# Design review: a nanobody against a bacterial GIY-YIG domain-containing protein

The target is a bacterial GIY-YIG domain-containing protein.

Target sequence: MAAKSKPAGKKDKSAPWMLYLLRCTDLSLYTGITNNLARRFQMHQNGKASRYTRTRRPVELCYSEICGSRAQALVRECAVKAYSREKKEKLILAPQHRPASPATARTPSF

Starting nanobody, numbered sequentially rather than by an antibody scheme: QVQLQESGGGLVQAGGSLRLSCAASGSVSTFIMMGWYRQAPGKQREFVAISLRTGISYAGSVKGRFTISRDNAKNTVYLQMNSLEPEDTAVYYCNVLPRTIGYWGQGTQVTVSA

Modelled complex:
């Protein structure tokens, strides 16, 4: 599973930073950011990511969005952590982003 | 509980195209993330493309040449690779995240000859 790091001198430059929401076993929502979603999610499931989620496993990945830079993700994390529970739930249920099509626009759904 | 089947790799000349497919089967639900990574011999695995419900991102080296897309009815993610260069030679891996645990494909070889 785990891949080797990037070449010497630089790390994690190729992947964008993302915001994500986890639903914990007590039904609470955890907000986080990462530039490696698969690895970070696995760390949460293994109890190695935060004290909050460690005691509330198993967790479910309910939402993610691309933020771009780490700075952009930190700003977004702060904003989303301040959302009410209802507003976070609306993020989870919001319609999918629609990919562009040059000839015909068809939107697959989740 | 999710099985991934990758296909579409092979040998092509520079300037050519390939379309990779990664089909998910088993106990599948909505995928929050679907993506492609690659690893050349002796190099580290690197990000290629990622598709979230809310957007798509590409590595700078492939932007404009590669397109990620999905077919939710078939639980399949694709990577259309155009204008291939020898530097694109690698094993390509799909990675998908449903709600519970992430899955990786076994990898498919892409070789681009000069």
């Amino acid at each position: 599973m785990a891949a080797k790091s990037k070449p010497a001198g630089k790390k994690d430059k190729s992947a964008p930073w993302m915001l994500y929401l986890l639903r914990c076993t007590d039904l609470s929502l955890y907000t986080g950011i990462t530039n490696n979603l698969a690895r970070r999610f696995q760390m949460h499931q293994n109890g190695k990511a935060s004290r909050y989620t460690r005691t509330r496993r198993p967790v479910e990945l309910c939402y993610s969005e691309i933020c771009g830079s780490r700075a952009q993700a930190l700003v977004r994390e702060c904003a989303v952590k301040a959302y009410s529970r209802e507003k976070k739930e609306k993020l989870i249920l919001a319609p999918q982003h629609r990919p562009a099509s040059p000839a015909t626009a068809r939107t697959p759904s989740f | 509980q999710v099985q991934l089947q990758e296909s579409g790799g092979g040998l092509v000349q520079a300037g050519g195209s390939l379309r990779l497919s990664c089909a998910a089967s088993g106990s599948v639900s909505t995928f929050i993330m679907m993506g492609w990574y690659r690893q050349a011999p002796g190099k580290q695995r690197e990000f290629v493309a990622i598709s979230l419900r809310t957007g798509i991102s590409y590595a700078g080296s492939v932007k404009g040449r590669f397109t990620i897309s999905r077919d939710n009815a078939k639980n399949t993610v694709y990577l259309q690779m155009n204008s291939l260069e020898p530097e694109d030679t690698a094993v390509y891996y799909c990675n998908v995240l449903p709600r519970t645990i992430g899955y990786w494909g076994q990898g498919t070889q892409v070789t681009v000859s000069a």

None of these binders has been made or tested, so every structure and binding effect is a prediction.

## Design 1: I32->V + T100->S

Binder I32, in CDR1, rests against target L61, C62 and Y63, while the backbone of T100, in CDR3, hydrogen-bonds to target Q45. Trimming both side chains is expected to hurt badly. No reliable binding pose emerges, so contacts cannot show which mutation is responsible.

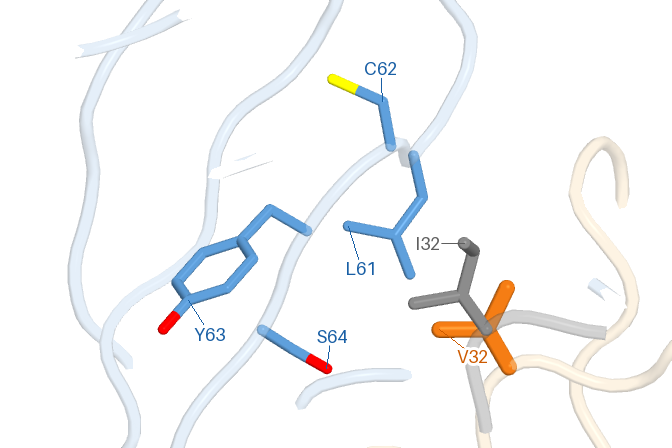
I32->V near target L61, C62, Y63 and S64, with the old side chain gray, the new one orange and target residues blue. Here and below, any dashes link polar atoms that lie close in one sampled model; the text counts only contacts that most of the models share.

## Design 2: L52->E + L97->F

In the binder's CDR2, L52 lies against target M18, S64, E65 and I66. In CDR3, L97 meets target L37, A38 and L61. The pair is expected to hurt greatly, and the binder can no longer be placed with confidence. A charge beside M18 and I66 may be costly, or the larger ring may not fit.

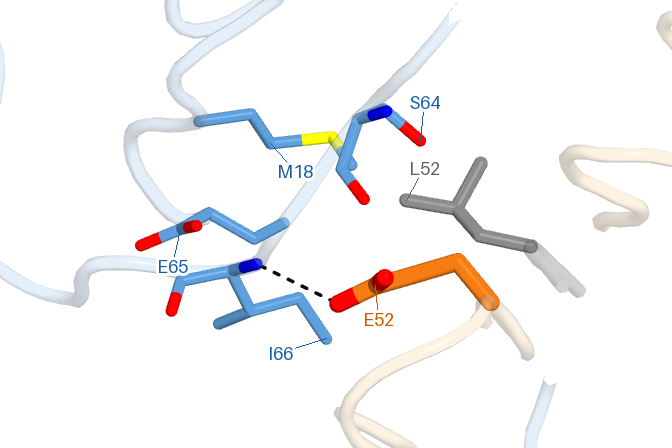
L52->E beside target M18, S64, E65 and I66.

## Design 3: I32->N

This mutation puts a polar amide where binder I32 touches target L61, C62 and Y63. It is expected to hurt. N32 keeps contact with L61 and hydrogen-bonds to its backbone, but leaves C62 and Y63. The pose shifts, and binder L97 loses target A38. The new bond probably cannot make up for the lost nonpolar packing.

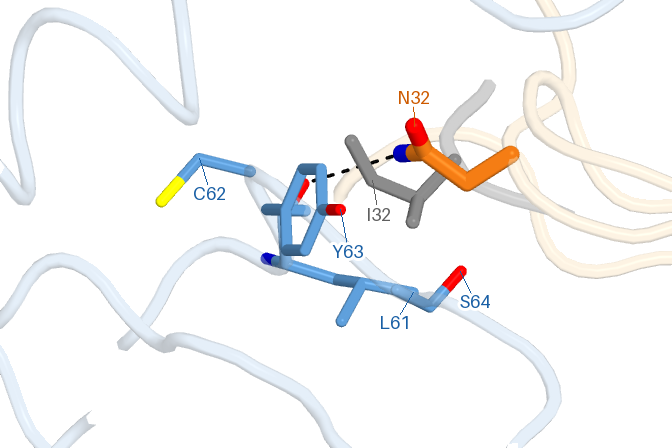
I32->N with target L61, C62, Y63 and S64.

## Design 4: I101->A

Binder I101, in CDR3, only grazes target F41 and Q42. Cutting it back to alanine is expected to help, and this design replaces the starting sequence as the current lead. A101 just brushes F41, and the pose shifts. The contacts do not explain the gain, though shedding little-used bulk may let the loop settle.

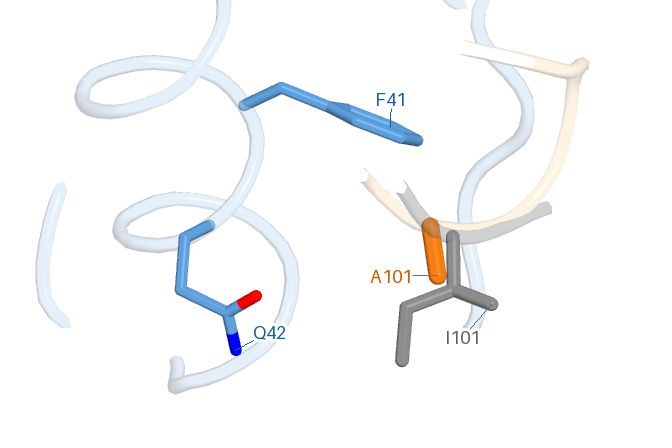
I101->A next to target F41 and Q42.

## Design 5: S57->A + T100->A

Binder S57, in CDR2, sits against target P16, and binder T100 makes its backbone hydrogen bond to target Q45. Relative to the current lead, the two alanines are expected to hurt. In a shifted pose, A100 keeps that bond, while A57 only skims target P16 and I66. Looser contact at P16 is a plausible cause, but neither mutation is tried alone.

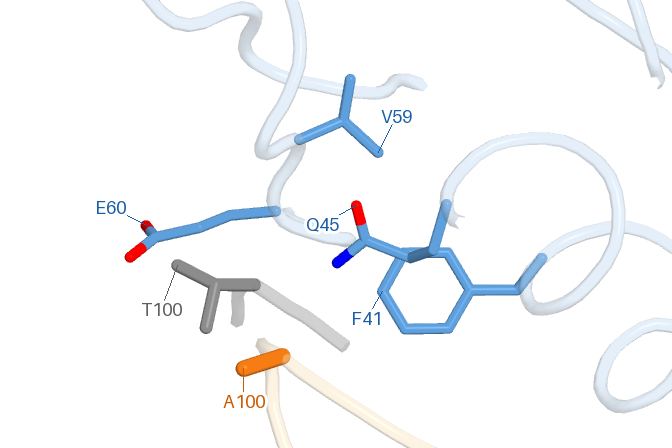
T100->A among target F41, Q45, V59 and E60.

## Design 6: T54->V

Binder T54, in CDR2, touches target Y63 and E65 and hydrogen-bonds to the backbone of S64. Swapping its hydroxyl for a methyl is expected to help, so the current lead now carries T54->V + I101->A.

V54 retains Y63 and E65 and forms backbone-to-backbone hydrogen bonds with target S64 and I66. As the pose shifts, binder I32 gains packing against target Y63 and S64 and a backbone bond to S64, while framework F47 loses a backbone bond to target K13. Valine favors an extended backbone, which may suit pairing with this target strand.

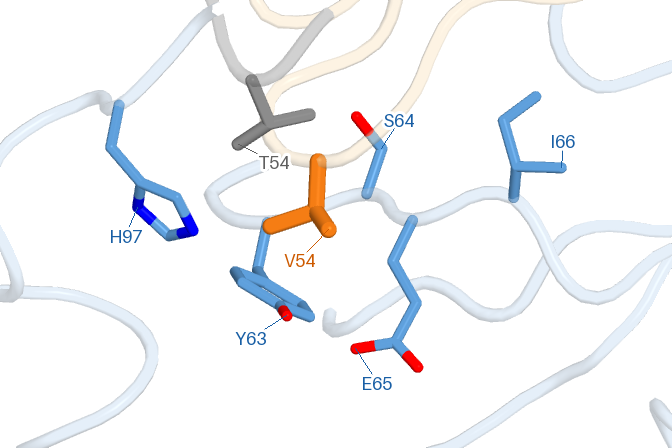
T54->V alongside target Y63, S64, E65, I66 and H97.

## Design 7: M33->P + S57->D

Binder M33, in CDR1, contacts target L37, and binder S57 contacts target P16. Together these mutations are expected to hurt severely, and they yield no dependable pose. Proline may distort the CDR1 backbone, or aspartate may sit poorly against the nonpolar ring of P16.

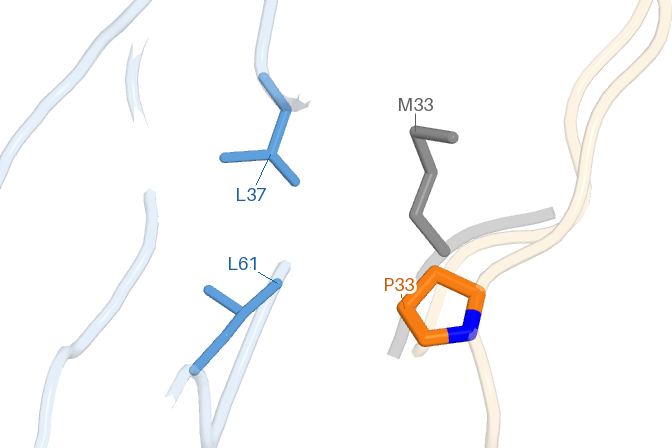
M33->P laid onto the earlier design's pose, with target L37 and L61.

## Design 8: L52->I + R99->K

Binder L52 packs against target M18 and S64 through I66. In CDR3, R99 forms a salt bridge with target E60 and pairs its backbone with that of L61. These substitutions are expected to hurt a great deal, and the pose becomes uncertain. Both preserve chemical class, which suggests that side-chain shape matters at one or both sites.

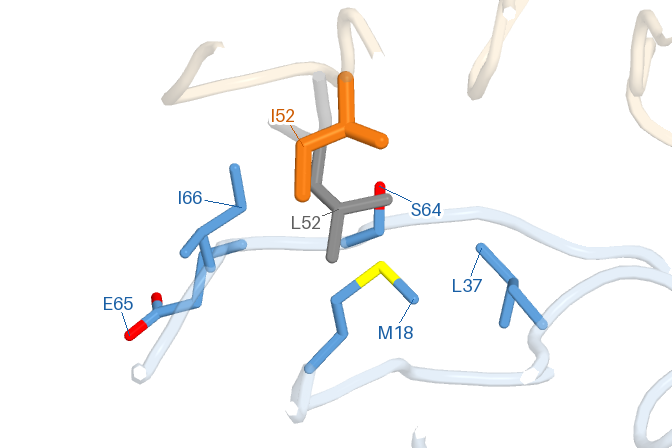
L52->I with target M18, L37, S64, E65 and I66.

## Design 9: I32->N

In the current lead, binder I32 spans target L61 through S64, and its backbone hydrogen-bonds to S64. Asparagine in this background is expected to hurt greatly. N32 has only a glancing contact with S64, the binder moves, and its L97 again loses target A38. As in design 3, the strand appears to prefer a nonpolar partner here.

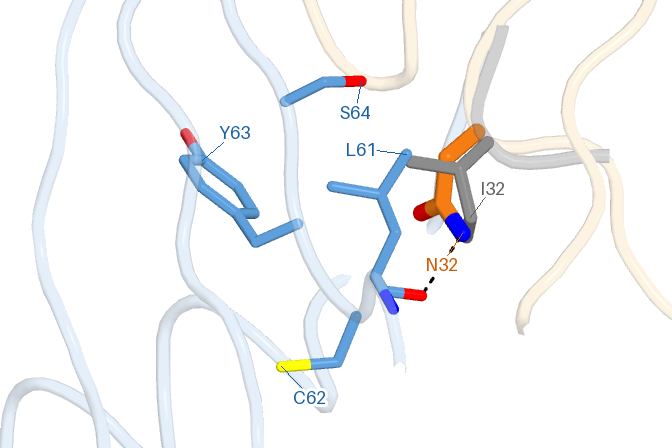
I32->N beside target L61, C62, Y63 and S64.

## Design 10: A59->S + R99->F

Binder A59, in CDR2, has no consistent target contact, whereas binder R99 engages target E60 and L61. The combination is expected to hurt badly. S59 also lacks a steady partner. F99 keeps the backbone bond to L61 and leans on E60, but cannot form a salt bridge, and binder T100 loses contact with E60 as the pose shifts. The missing charge pair is the likelier cause, though this design does not isolate it.

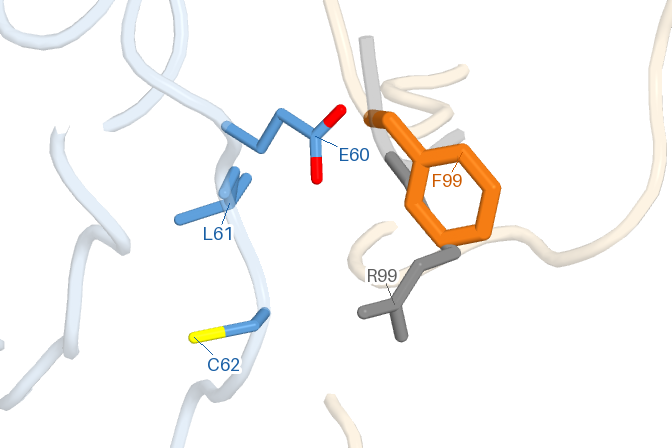
R99->F near target E60, L61 and C62.

## Design 11: V54->R + A101->G

Binder V54 packs against target Y63 and E65 and pairs with the backbone of S64 and I66. Binder A101 lightly touches target F41. Changing both is expected to hurt severely.

R54 retains only Y63, while G101 still grazes F41. In the shifted pose, binder I32 and R53 lose their backbone bonds to S64, and binder R99 comes near the like-charged target R23. Arginine may disrupt the strand pairing, although a more flexible CDR3 could contribute.

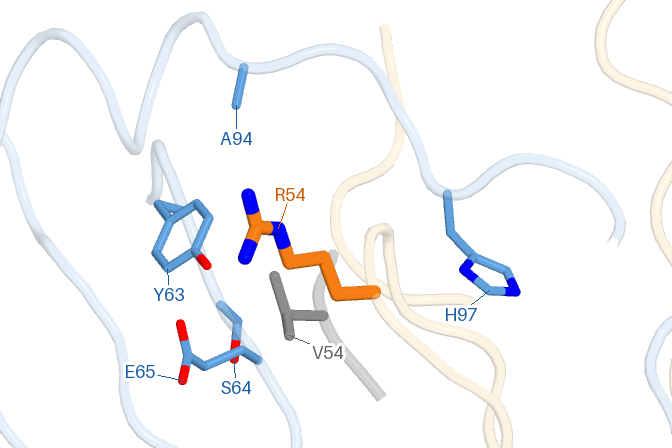
V54->R among target Y63, S64, E65, A94 and H97.

## Design 12: V54->R + L97->Q

Binder V54 lies along target Y63 through I66, and binder L97 covers target L37, A38 and L61. This pair is expected to hurt greatly, with no convincing pose found. Both mutations replace a nonpolar side chain with a polar one, so either could spoil the packing.

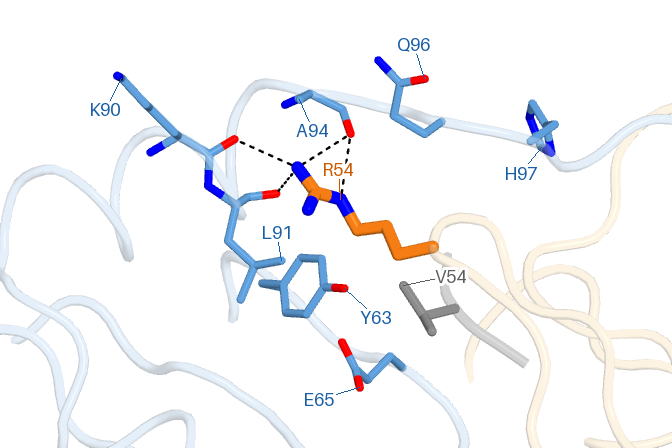
V54->R with target Y63, E65, K90, L91, A94, Q96 and H97.

## Design 13: R99->Y

Here the only residue changed is binder R99, the partner of target E60 and the L61 backbone. Tyrosine is expected to hurt badly. The backbone bond survives but the salt bridge disappears, and new packing and hydrogen bonding between binder T30 and target Q96 do not compensate. This points to the arginine side chain, probably through its pairing with E60.

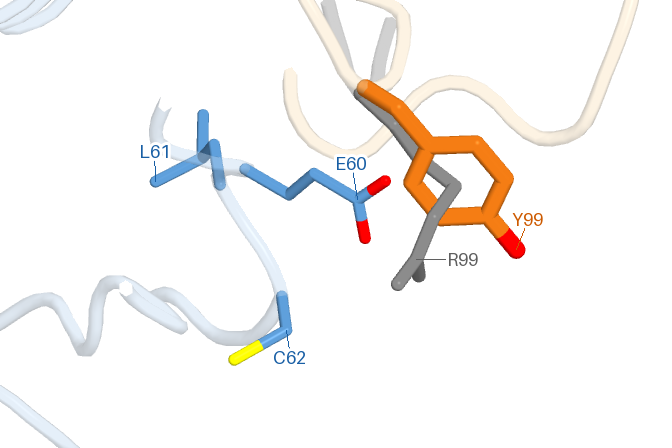
R99->Y next to target E60, L61 and C62.

## Design 14: L52->V

Binder L52 reaches target M18 as well as S64, E65 and I66. Shortening it is expected to hurt. V52 keeps the other contacts but loses M18, and the pose shifts so that binder I32 no longer packs against target S64. Leucine's length and shape seem to let it bridge these neighboring strands.

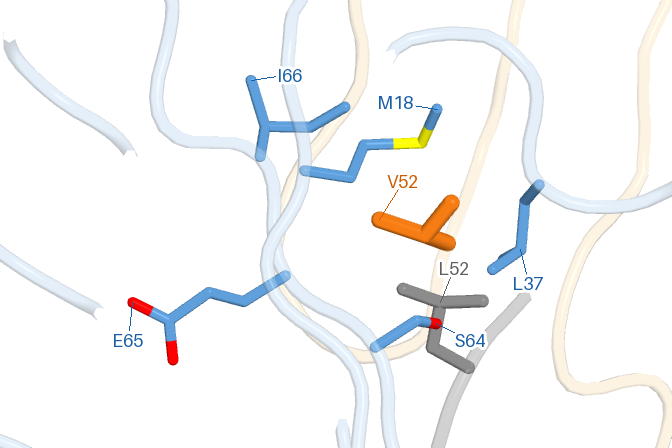
L52->V beside target M18, L37, S64, E65 and I66.

## Design 15: M34->E + R53->V

Binder M34, in CDR1, has no lasting target contact. In CDR2, R53 hydrogen-bonds to the backbones of target C62, I92 and A94, touches Q96, and bonds to S64 through its own backbone. The double mutation is expected to help, and both changes join the current lead.

E34 forms a salt bridge with target R98. V53 keeps the S64 bonds and trades arginine's other contacts for packing against target Y63. The pose shifts, adding a backbone bond from binder F31 to R98 and restoring the one between binder F47 and target K13. The gain could come from the charge pair, the new packing or both.

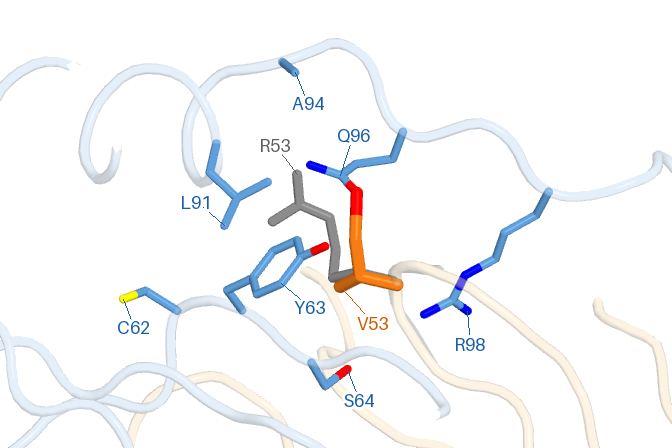
R53->V among target C62, Y63, S64, L91, A94, Q96 and R98.

## Design 16: V53->E

Binder V53 rests on target Y63 and bonds to S64 through its backbone. Glutamate here is expected to hurt greatly. E53 keeps a hydrogen bond to S64 but loses the backbone-to-backbone pairing and the Y63 contact. The pose shifts, and binder R99 gains a hydrogen bond to the target L61 backbone. Since arginine is tolerated at position 53, the problem may be negative charge in particular.

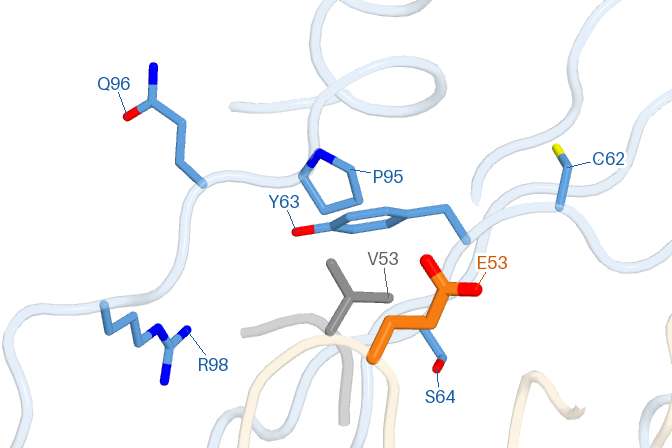
V53->E near target C62, Y63, S64, P95, Q96 and R98.

## The final lead

Design 15 is the best overall. It carries M34->E + R53->V + T54->V + I101->A, which together are expected to help greatly relative to the start, and its interface is predicted with confidence.

Final sequence: QVQLQESGGGLVQAGGSLRLSCAASGSVSTFIMEGWYRQAPGKQREFVAISLVVGISYAGSVKGRFTISRDNAKNTVYLQMNSLEPEDTAVYYCNVLPRTAGYWGQGTQVTVSA

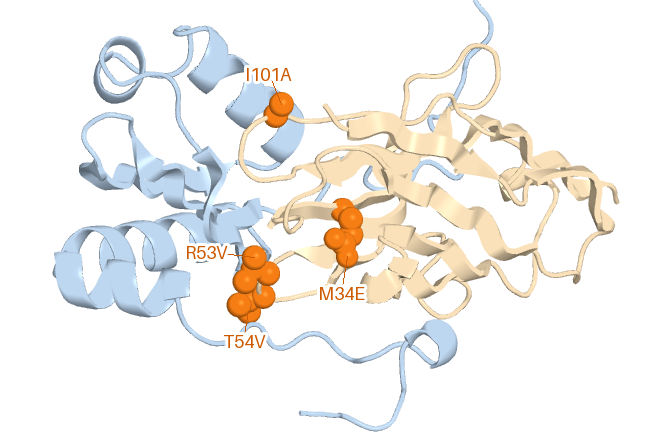
The final complex, with the target pale blue, the binder pale orange and the side chains that differ from the start as orange spheres.

## What this target wants from a binder

The predictions favor a binder that follows target E60 through I66, combining backbone hydrogen bonds with nonpolar packing. Binder I32, V53 and V54 supply branched hydrophobic side chains along that stretch, and L52 has the reach to meet target M18. Binder M33 and L97 cover target L37, and binder F47, I50 and S57 surround target P16, though their individual contributions are not isolated.

Charges are favored where they have a partner: binder R99 with target E60 and, less certainly, binder E34 with target R98. At binder position 101, alanine is preferred to isoleucine.

On the binder, single mutations argue against asparagine at 32, valine at 52, glutamate at 53 and tyrosine at 99. Arginine at 54 and proline at 33 also look risky, but appear only in paired mutations. Even conservative pairs are predicted to be costly, so preserving a side chain's chemical class is not enough at this interface.